The target is a helix-turn-helix domain-containing protein from Gammaproteobacteria.

Target sequence: MAKAKEHGVKFGRPTKRTDEIDLEIYNKRKEGVPIGQLAKDYDLGSATIYRILNDVFEKVSTEATKLSLG

Starting nanobody, numbered sequentially along the chain: QVQLVESGGGSVQAGGSLRLSCAASGSILSFLGMGWFRQAPGKEREGVAALSRDTIELYYANSVKGRFTVSLDNAKNTVYLQMNSLKPEDTALYYCAAERSPPDDLLSASEYAYWGQGTQVTVSA

Backbone model:
Amino acid sequence: MAKAKEHGVKFGRPTKRTDEIDLEIYNKRKEGVPIGQLAKDYDLGSATIYRILNDVFEKVSTEATKLSLG
Amino acid sequence: QVQLVESGGGSVQAGGSLRLSCAASGSILSFLGMGWFRQAPGKEREGVAALSRDTIELYYANSVKGRFTVSLDNAKNTVYLQMNSLKPEDTALYYCAAERSPPDDLLSASEYAYWGQGTQVTVSA
């Protein structure tokens, strides 16, 4: 039997990661915003920022190669 | 400790395409710089294409812009070099390189500590 989720869920996390937020973080990093500042601005750990950046970078590089193949 | 192994080299006619792969024995996410270099007989090793995970940038040598692209497969710990519109002057031994620290000049071989043994690309007229 699955236990009902505790009603007092974690607080201080109003923003969820979405594709739009991930792309925003990626674009800000390309503009030169430091990793630590991104972590602060989005209330995420630095490791999470790196993971987001790596995921988006992979997707962008794959799309660029796909377009080059015509 | 991480090893890099290139593959996908071969012979192709001018105008053809090849895709090189660089497989790492560990996570490529630990490398803030990764790149492709080439060395033709009698020439210095030169940077071809590279990426920075630190600044989220891709760099290409002028001689390959618009023809070569780099892509990533993080789950397979692999970096690719798609080479299109190949010319005889692209003939060379192609190397994959990686560096844990952020490189200042991504196309400079001296920035990289980890190297594969290379894969030969030969483009015939």
């Amino acid at each position: 039997m699955a236990k009902a989720k505790e009603h007092g869920v974690k607080f201080g996390r109003p923003t969820k990661r979405t594709d739009e937020i991930d792309l925003e973080i990626y674009n800000k990093r390309k503009e030169g915003v430091p990793i630590g500042q991104l972590a602060k601005d989005y209330d995420l750990g630095s490791a999470t920022i790196y993971r987001i950046l790596n995921d988006v970078f992979e997707k962008v590089s794959t799309e660029a190669t796909k377009l080059s193949l015509g | 400790q991480v090893q890099l192994v290139e593959s996908g080299g071969g012979s192709v006619q001018a105008g053809g395409s090849l895709r090189l792969s660089c497989a790492a024995s560990g996570s490529i996410l630990s490398f803030l710089g990764m790149g492709w270099f080439r060395q033709a007989p009698g020439k210095e090793r030169e940077g071809v294409a590279a990426l920075s995970r630190d600044t989220i940038e891709l760099y290409y040598a002028n001689s390959v812009k618009g023809r070569f692209t780099v892509s990533l497969d993080n789950a397979k710990n692999t970096v690719y070099l798609q080479m299109n519109s190949l010319k005889p002057e692209d003939t060379a031994l192609y190397y994959c390189a990686a560096e844990r620290s952020p490189p200042d000049d991504l196309l400079s071989a001296s920035e990289y500590a980890y190297w594969g043994q290379g894969t030969q690309v030969t483009v015939s007229a």

All structures and binding effects here are computed estimates that still await testing at the bench.

Trial 1 mutates the binder's leucine 29 to methionine in CDR1, and leucine 51 to tyrosine and isoleucine 56 to asparagine in CDR2. The leucines rest on target Asn54 and Phe57, respectively, and Ile56 against target Tyr26, Arg29, Lys30, Leu53 and Phe57. Should these mutations be made, predicted recognition deteriorates sharply. No reliable pose emerges, perhaps because asparagine is too polar for that largely hydrophobic patch.

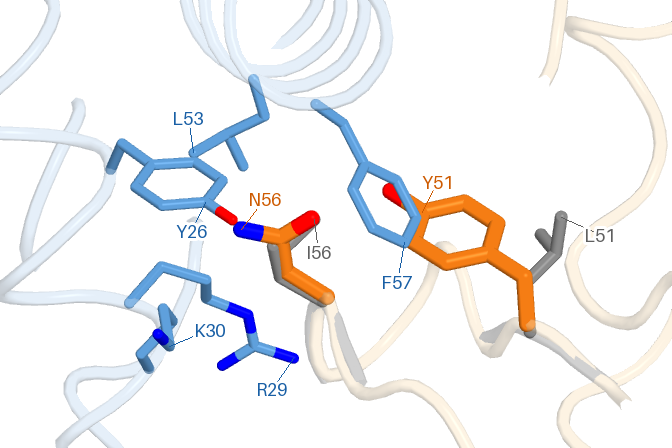
Isoleucine 56 to asparagine and leucine 51 to tyrosine, overlaid on the parent pose near target Tyr26 and Phe57, with old side chains gray, new ones orange and target residues blue. Throughout, dashed lines are the polar contacts of just the one model drawn; only those that persist from model to model count as bonds in the text.

Trial 2 changes arginine 53 to leucine, isoleucine 56 to proline and glutamate 99 to aspartate. Arg53 hydrogen-bonds to target Asn54, Ile56 covers the hydrophobic patch, and Glu99 in CDR3 has no lasting contact. The prediction flags a large affinity loss. The placement is uncertain; leucine cannot form the side-chain hydrogen bond, and proline may distort CDR2.

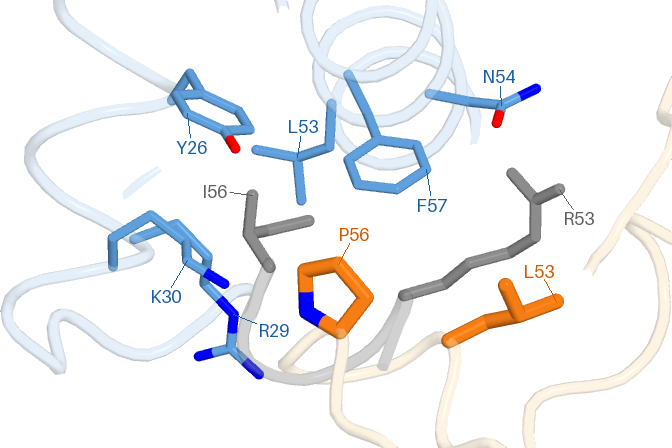
Isoleucine 56 to proline and arginine 53 to leucine, with target Tyr26, Asn54 and Phe57.

Trial 3 combines serine 52 to glutamate, threonine 55 to asparagine and isoleucine 56 to proline. Beside the well-packed Ile56, Ser52 grazes target Phe57, and Thr55 grazes target Arg29 and Lys30. Should the binder carry these, its predicted affinity falls steeply. No clear pose forms, and proline is again a suspect.

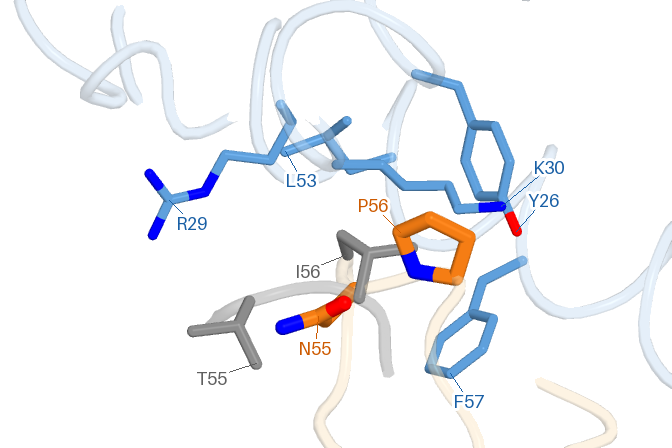
Isoleucine 56 to proline and threonine 55 to asparagine, overlaid on the parent pose near target Arg29, Lys30 and Phe57.

Trial 4 makes aspartate 54 to glycine, threonine 55 to asparagine and serine 101 to arginine. Asp54 holds target Arg29 through a salt bridge and a backbone hydrogen bond, Thr55 is marginal, and Ser101 has no steady partner. The predicted call is greatly reduced binding. The complex is poorly defined, possibly because glycine loosens the loop.

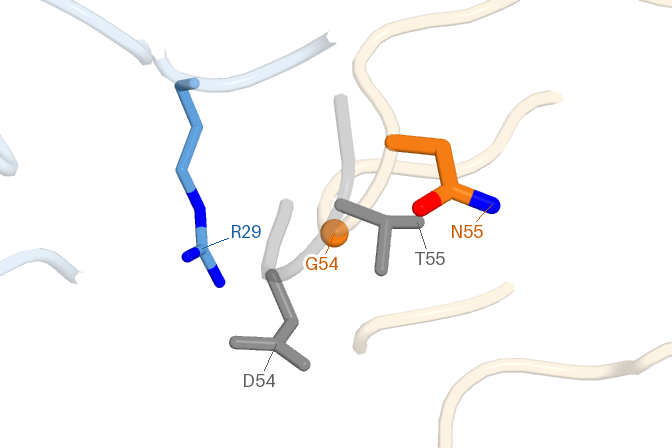
Aspartate 54 to glycine and threonine 55 to asparagine, with target Arg29.

Trial 5 brings phenylalanine 31 to tyrosine, arginine 53 to threonine and glutamate 111 to asparagine. Only Arg53 has a steady contact, with target Asn54. The expectation is much weaker binding. No dependable pose appears; threonine may be too short to reach that asparagine.

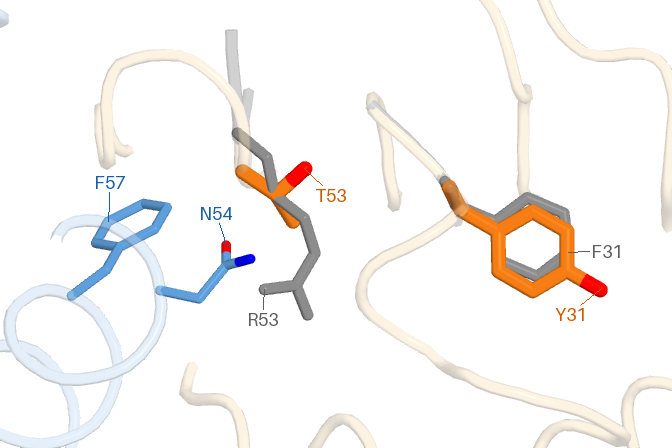
Arginine 53 to threonine and phenylalanine 31 to tyrosine, overlaid on the parent pose near target Asn54 and Phe57.

Trial 6 changes leucine 51 to isoleucine, threonine 55 to methionine and isoleucine 56 to valine. Leu51 and Ile56 both lean on target Phe57, with Thr55 at the edge. Should these be made, modelled recognition deteriorates badly. The pose is unresolved, hinting that hydrophobic side chains here also need the appropriate size and shape.

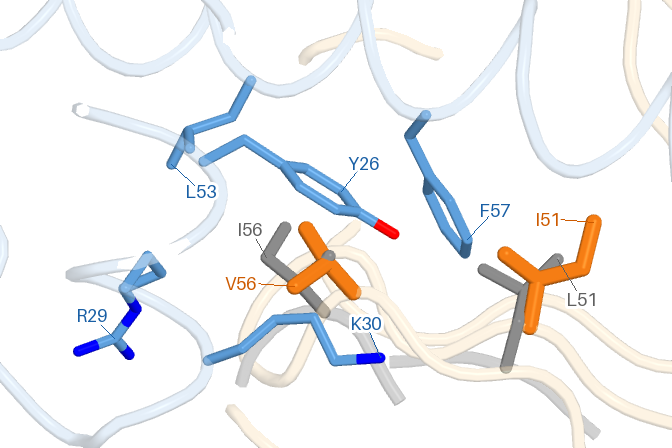
Isoleucine 56 to valine and leucine 51 to isoleucine, with target Tyr26, Leu53 and Phe57.

Trial 7 makes one mutation, leucine 29 to glutamine, where the binder rests on target Asn54. The prediction flags an affinity loss. No trustworthy pose remains, so a long, polar side chain seems to pack less well here.

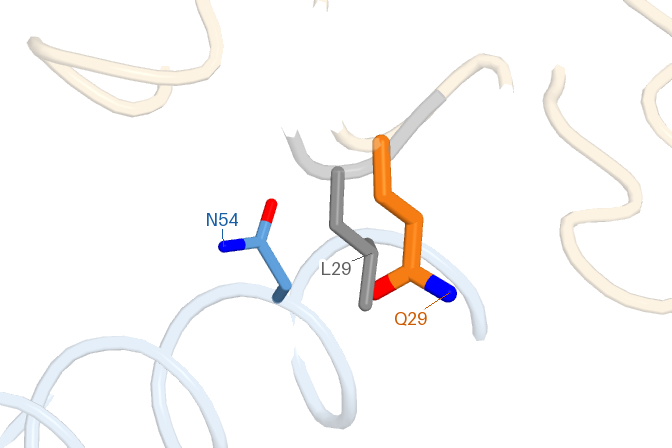
Leucine 29 to glutamine, with target Asn54.

Trial 8 changes aspartate 54 to arginine, at the salt bridge with target Arg29. Should the binder carry it, predicted affinity rises, and this becomes the parent sequence. The bridge goes, but the backbone hydrogen bond stays. Binder Leu29 gains a backbone bond to target Tyr50, and Arg53 packs against that ring. Ile56 leaves target Arg29 and gains a backbone bond to target Lys30. This resettling may outweigh placing two positive charges together.

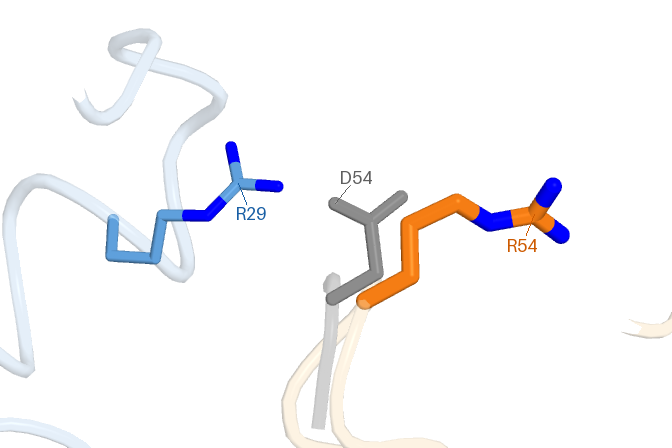
Aspartate 54 to arginine, with target Arg29.

Trial 9 makes leucine 29 to phenylalanine, leucine 32 to glycine and isoleucine 56 to methionine. Both leucines contact target Tyr50, Leu29 also meets target Asn54, and Ile56 lies against target Tyr26, Lys30 and Phe57. The predicted call is far weaker binding. No pose is convincing; glycine removes packing, and phenylalanine may crowd CDR1.

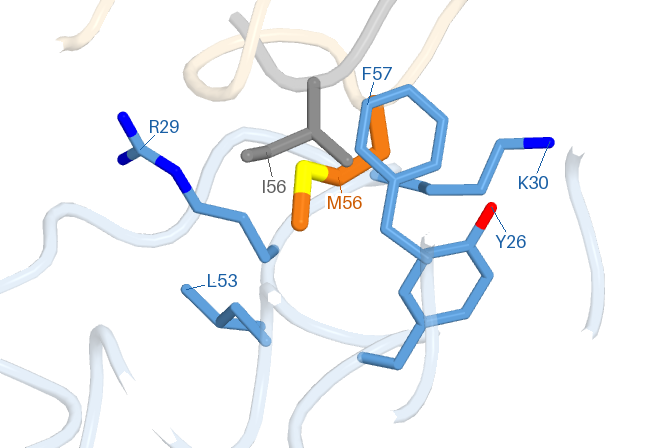
Isoleucine 56 to methionine, with target Tyr26, Lys30 and Phe57.

Trial 10 changes leucine 51 to serine, serine 52 to methionine and leucine 58 to proline. Both leucines press on target Phe57, which Ser52 only brushes. The expectation is that binding weakens greatly. The placement becomes unreliable, plausibly because the ring loses its hydrophobic cover.

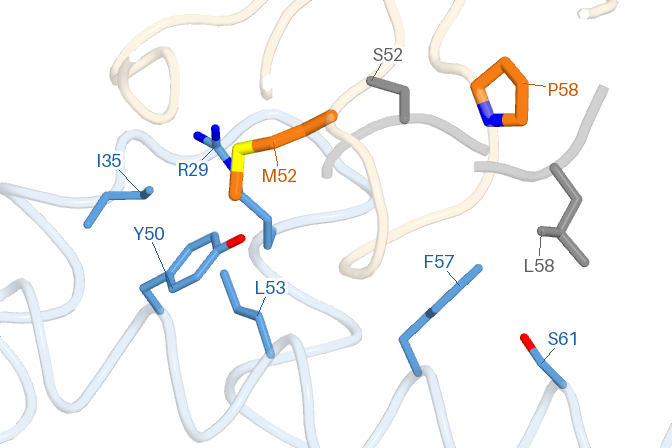
Serine 52 to methionine and leucine 58 to proline, with target Leu53, Phe57 and Ser61.

Trial 11 combines arginine 54 to leucine, glutamate 57 to glycine and leucine 58 to arginine. The old residues provide, in order, a backbone bond to target Arg29, a salt bridge to target Lys30 and packing on target Phe57. Should these be made, predicted recognition deteriorates severely. No firm pose results; removing an acid and adding a base near target Lys30 may both hurt.

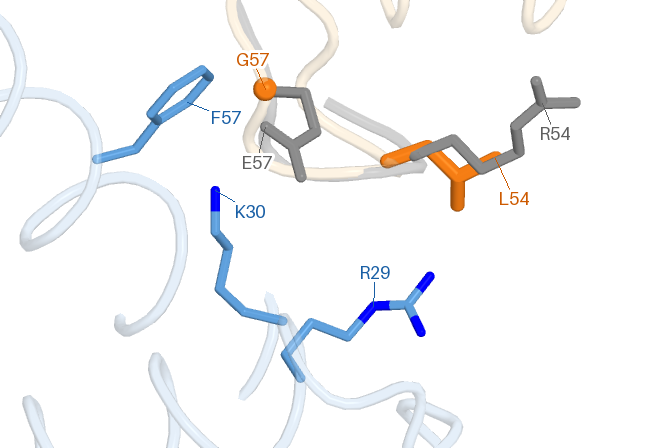
Arginine 54 to leucine and glutamate 57 to glycine, overlaid on the parent pose near target Arg29 and Lys30.

Trial 12 makes leucine 29 to threonine, arginine 53 to histidine and isoleucine 56 to phenylalanine. Leu29 and Arg53 each contact target Tyr50 and Asn54, while Ile56 meets target Tyr26, Lys30 and Phe57. The prediction flags an affinity gain, and all three enter the parent sequence.

Thr29 keeps the leucine's contacts. His53 retains the hydrogen bond to target Asn54 and packs on target Phe57 instead of Tyr50. Phe56 spreads across target Tyr26, Arg29, Tyr50, Leu53, Asn54 and Phe57, with a backbone bond to Tyr26. Broader ring packing may offset contacts lost between binder Leu32 and target Tyr50, and between the framework and target Glu58, though no mutation is isolated.

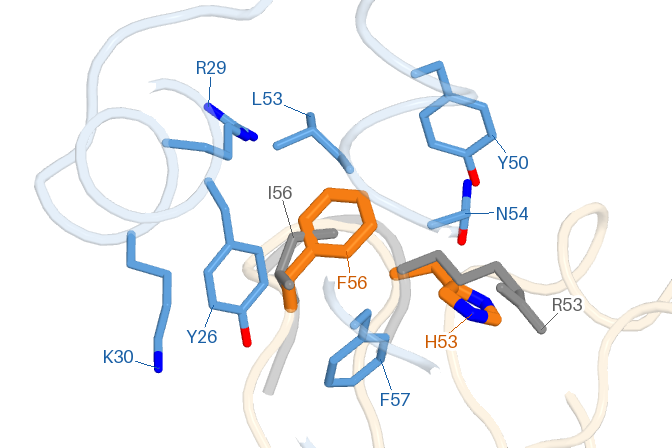
Isoleucine 56 to phenylalanine and arginine 53 to histidine, with target Tyr26, Tyr50, Asn54 and Phe57.

Trial 13 changes histidine 53 to valine, glutamate 57 to tyrosine and leucine 58 to asparagine. His53 bonds to target Asn54 and joins Leu58 on target Phe57, while Glu57 pairs with target Lys30. Should the binder carry these, predicted affinity falls sharply. The pose is indeterminate, perhaps because each replacement lacks its predecessor's chemistry.

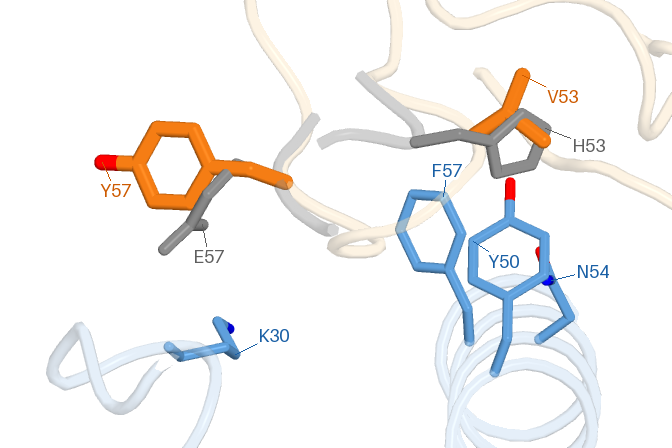
Glutamate 57 to tyrosine and histidine 53 to valine, overlaid on the parent pose near target Lys30, Asn54 and Phe57.

Trial 14 makes serine 52 to alanine, arginine 54 to phenylalanine and glutamate 57 to lysine. Ser52 skims target Phe57, Arg54 has a backbone bond to target Arg29, and Glu57 pairs with target Lys30. The predicted call is greatly reduced binding. No credible pose forms; lysine facing lysine probably turns attraction into repulsion.

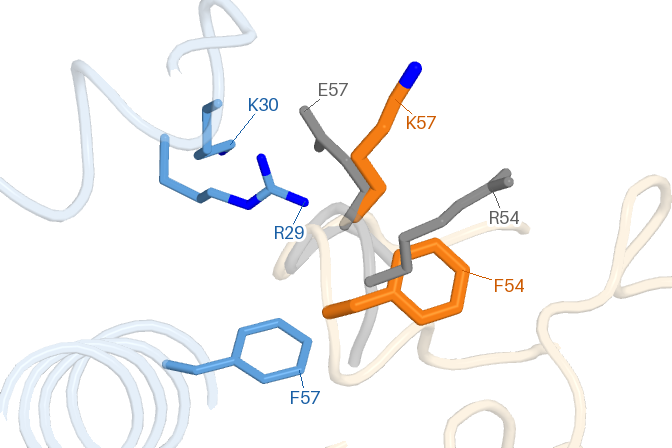
Arginine 54 to phenylalanine and glutamate 57 to lysine, overlaid on the parent pose near target Arg29 and Lys30.

Trial 15 combines arginine 54 to aspartate, threonine 55 to valine and aspartate 104 to arginine. Arg54 has its backbone bond to target Arg29, Thr55 brushes target Lys30, and Asp104 has no lasting contact. The expectation is stronger binding, so this becomes the parent sequence. Asp54 restores the salt bridge, Val55 stays marginal, Arg104 finds no steady partner, and Phe56 loses its backbone bond to target Tyr26. The bridge may help in this remodelled loop, but trial 8 favored the opposite swap, and the other mutations could contribute.

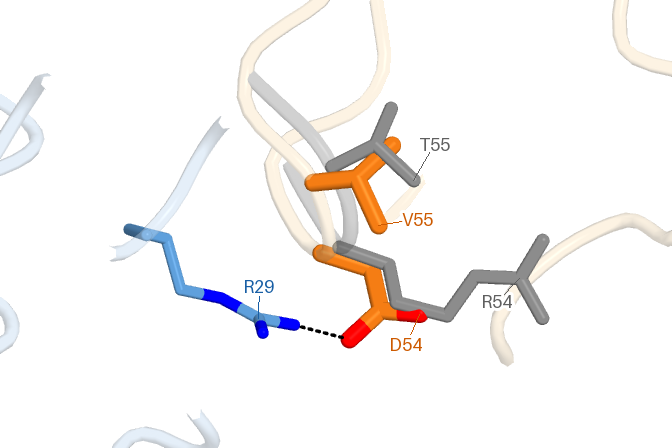
Arginine 54 to aspartate and threonine 55 to valine, with target Arg29.

Trial 16 changes leucine 32 to arginine, aspartate 54 to glutamate and phenylalanine 56 to lysine. Leu32 grazes target Tyr50, Asp54 pairs with target Arg29, and Phe56 covers the patch around target Leu53. Should these be made, predicted recognition deteriorates greatly. The placement is uncertain, plausibly because lysine brings positive charge onto hydrophobic surface beside target Arg29.

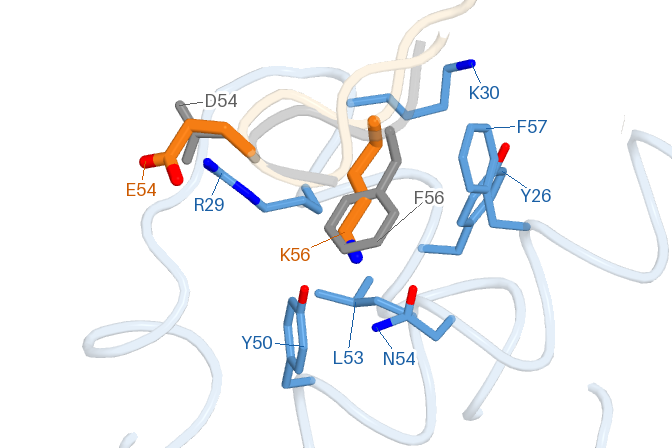
Phenylalanine 56 to lysine and aspartate 54 to glutamate, overlaid on the parent pose near target Arg29, Leu53 and Phe57.

Trial 17 makes threonine 29 to leucine, histidine 53 to tryptophan and glutamate 57 to aspartate. Thr29 contacts target Tyr50 and Asn54, His53 target Asn54 and Phe57, and Glu57 target Lys30. The prediction flags a large affinity loss. Asp57 keeps the salt bridge, and binder Phe56 and Leu58 gain contacts with target Tyr26 and Ser61, respectively. However, Trp53 loses the hydrogen bond to target Asn54, and Leu29 lacks the backbone bond to target Tyr50. Those bonds may matter more than the added contacts.

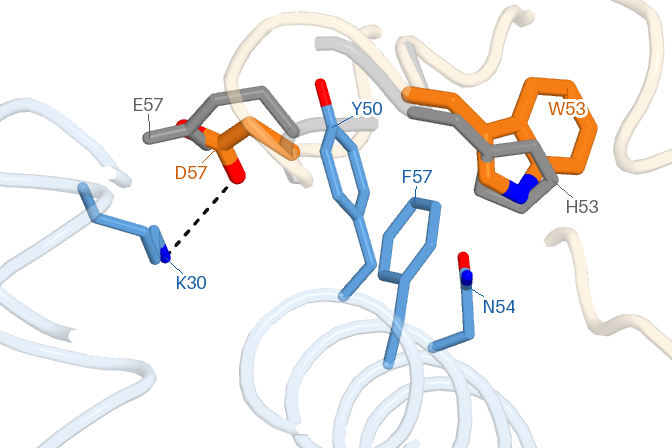
Histidine 53 to tryptophan and glutamate 57 to aspartate, with target Lys30, Asn54 and Phe57.

Trial 18 changes only aspartate 54 to glycine, at the residue paired with target Arg29. Should the binder carry it, predicted affinity falls. The backbone bond survives without the salt bridge. Since arginine also lacked that bridge yet fared well earlier, glycine's flexibility may be part of the cost.

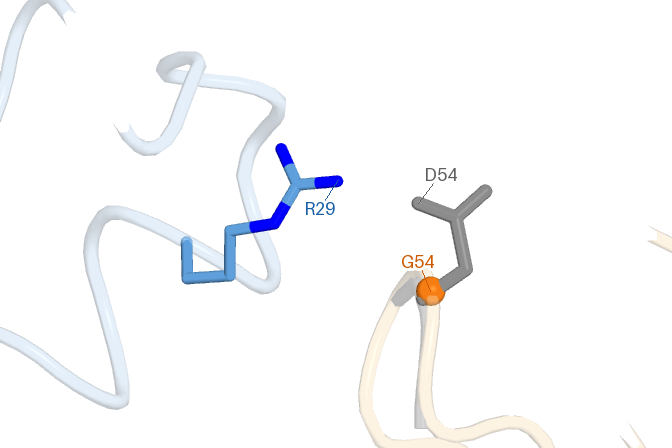
Aspartate 54 to glycine, with target Arg29.

Trial 19 makes leucine 51 to tyrosine, phenylalanine 56 to tyrosine and leucine 58 to methionine. All three old residues pack on target Phe57, with Phe56 also reaching target Tyr50. The predicted call is much weaker binding. Each replacement still meets target Phe57, Met58 adds target Ser61, and Tyr56 hydrogen-bonds to target Asn54 but leaves Tyr50. Binder Thr29 and His53 lose their bonds to target Tyr50 and Asn54, suggesting that the bulkier tyrosines displace neighboring contacts.

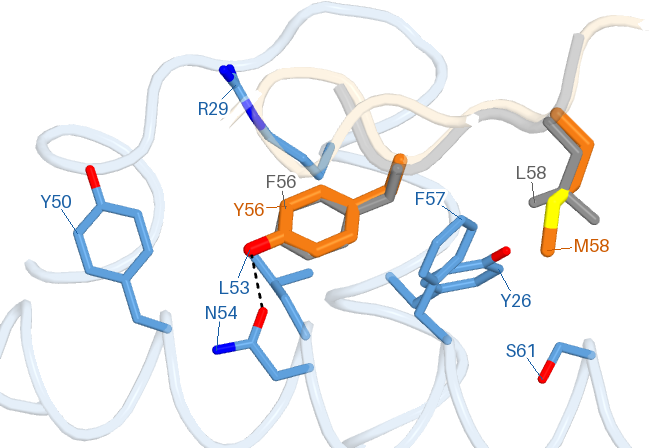
Phenylalanine 56 to tyrosine and leucine 58 to methionine, with target Tyr50, Asn54, Phe57 and Ser61.

The best design comes from trial 15, with a confidently modelled interface and far better predicted binding than the start. It carries Thr29, His53, Val55, Phe56 and Arg104, with aspartate restored at 54.

Final sequence: QVQLVESGGGSVQAGGSLRLSCAASGSITSFLGMGWFRQAPGKEREGVAALSHDVFELYYANSVKGRFTVSLDNAKNTVYLQMNSLKPEDTALYYCAAERSPPRDLLSASEYAYWGQGTQVTVSA

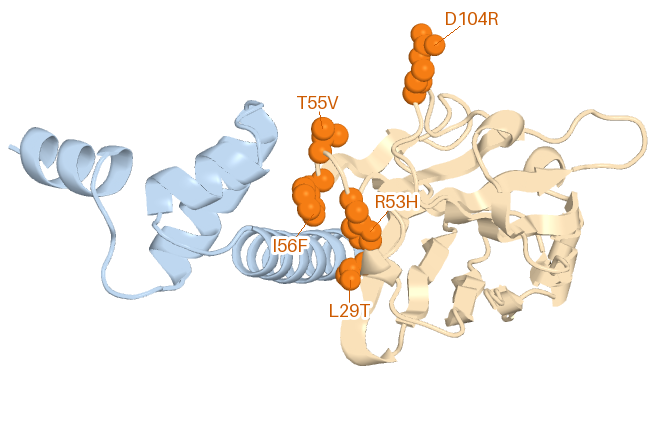
The final complex, target pale blue and binder pale orange, with side chains that differ from the start as orange spheres.

The predictions favor hydrophobic cover around target Phe57: leucines at binder positions 51 and 58, and phenylalanine at 56, which also reaches target Tyr50 and Leu53. They favor histidine at 53 bonding to target Asn54, and threonine at 29 with a backbone bond to target Tyr50. In the final loop, Asp54 and Glu57 complement target Arg29 and Lys30, although the preferred charge at 54 appears to depend on context. The unmutated framework adds contacts, with binder Thr69, Ser71, Leu72, Asn74, Gln82 and Asn84 lining the target helix from Asn54 to Leu69.

The predictions most directly disfavor glutamine at 29 and glycine at 54. Evidence from combined mutations also argues against prolines in CDR2, polar or charged residues at 56, losing the acid at 57, and extra bulk that costs the hydrogen bonds to target Tyr50 and Asn54.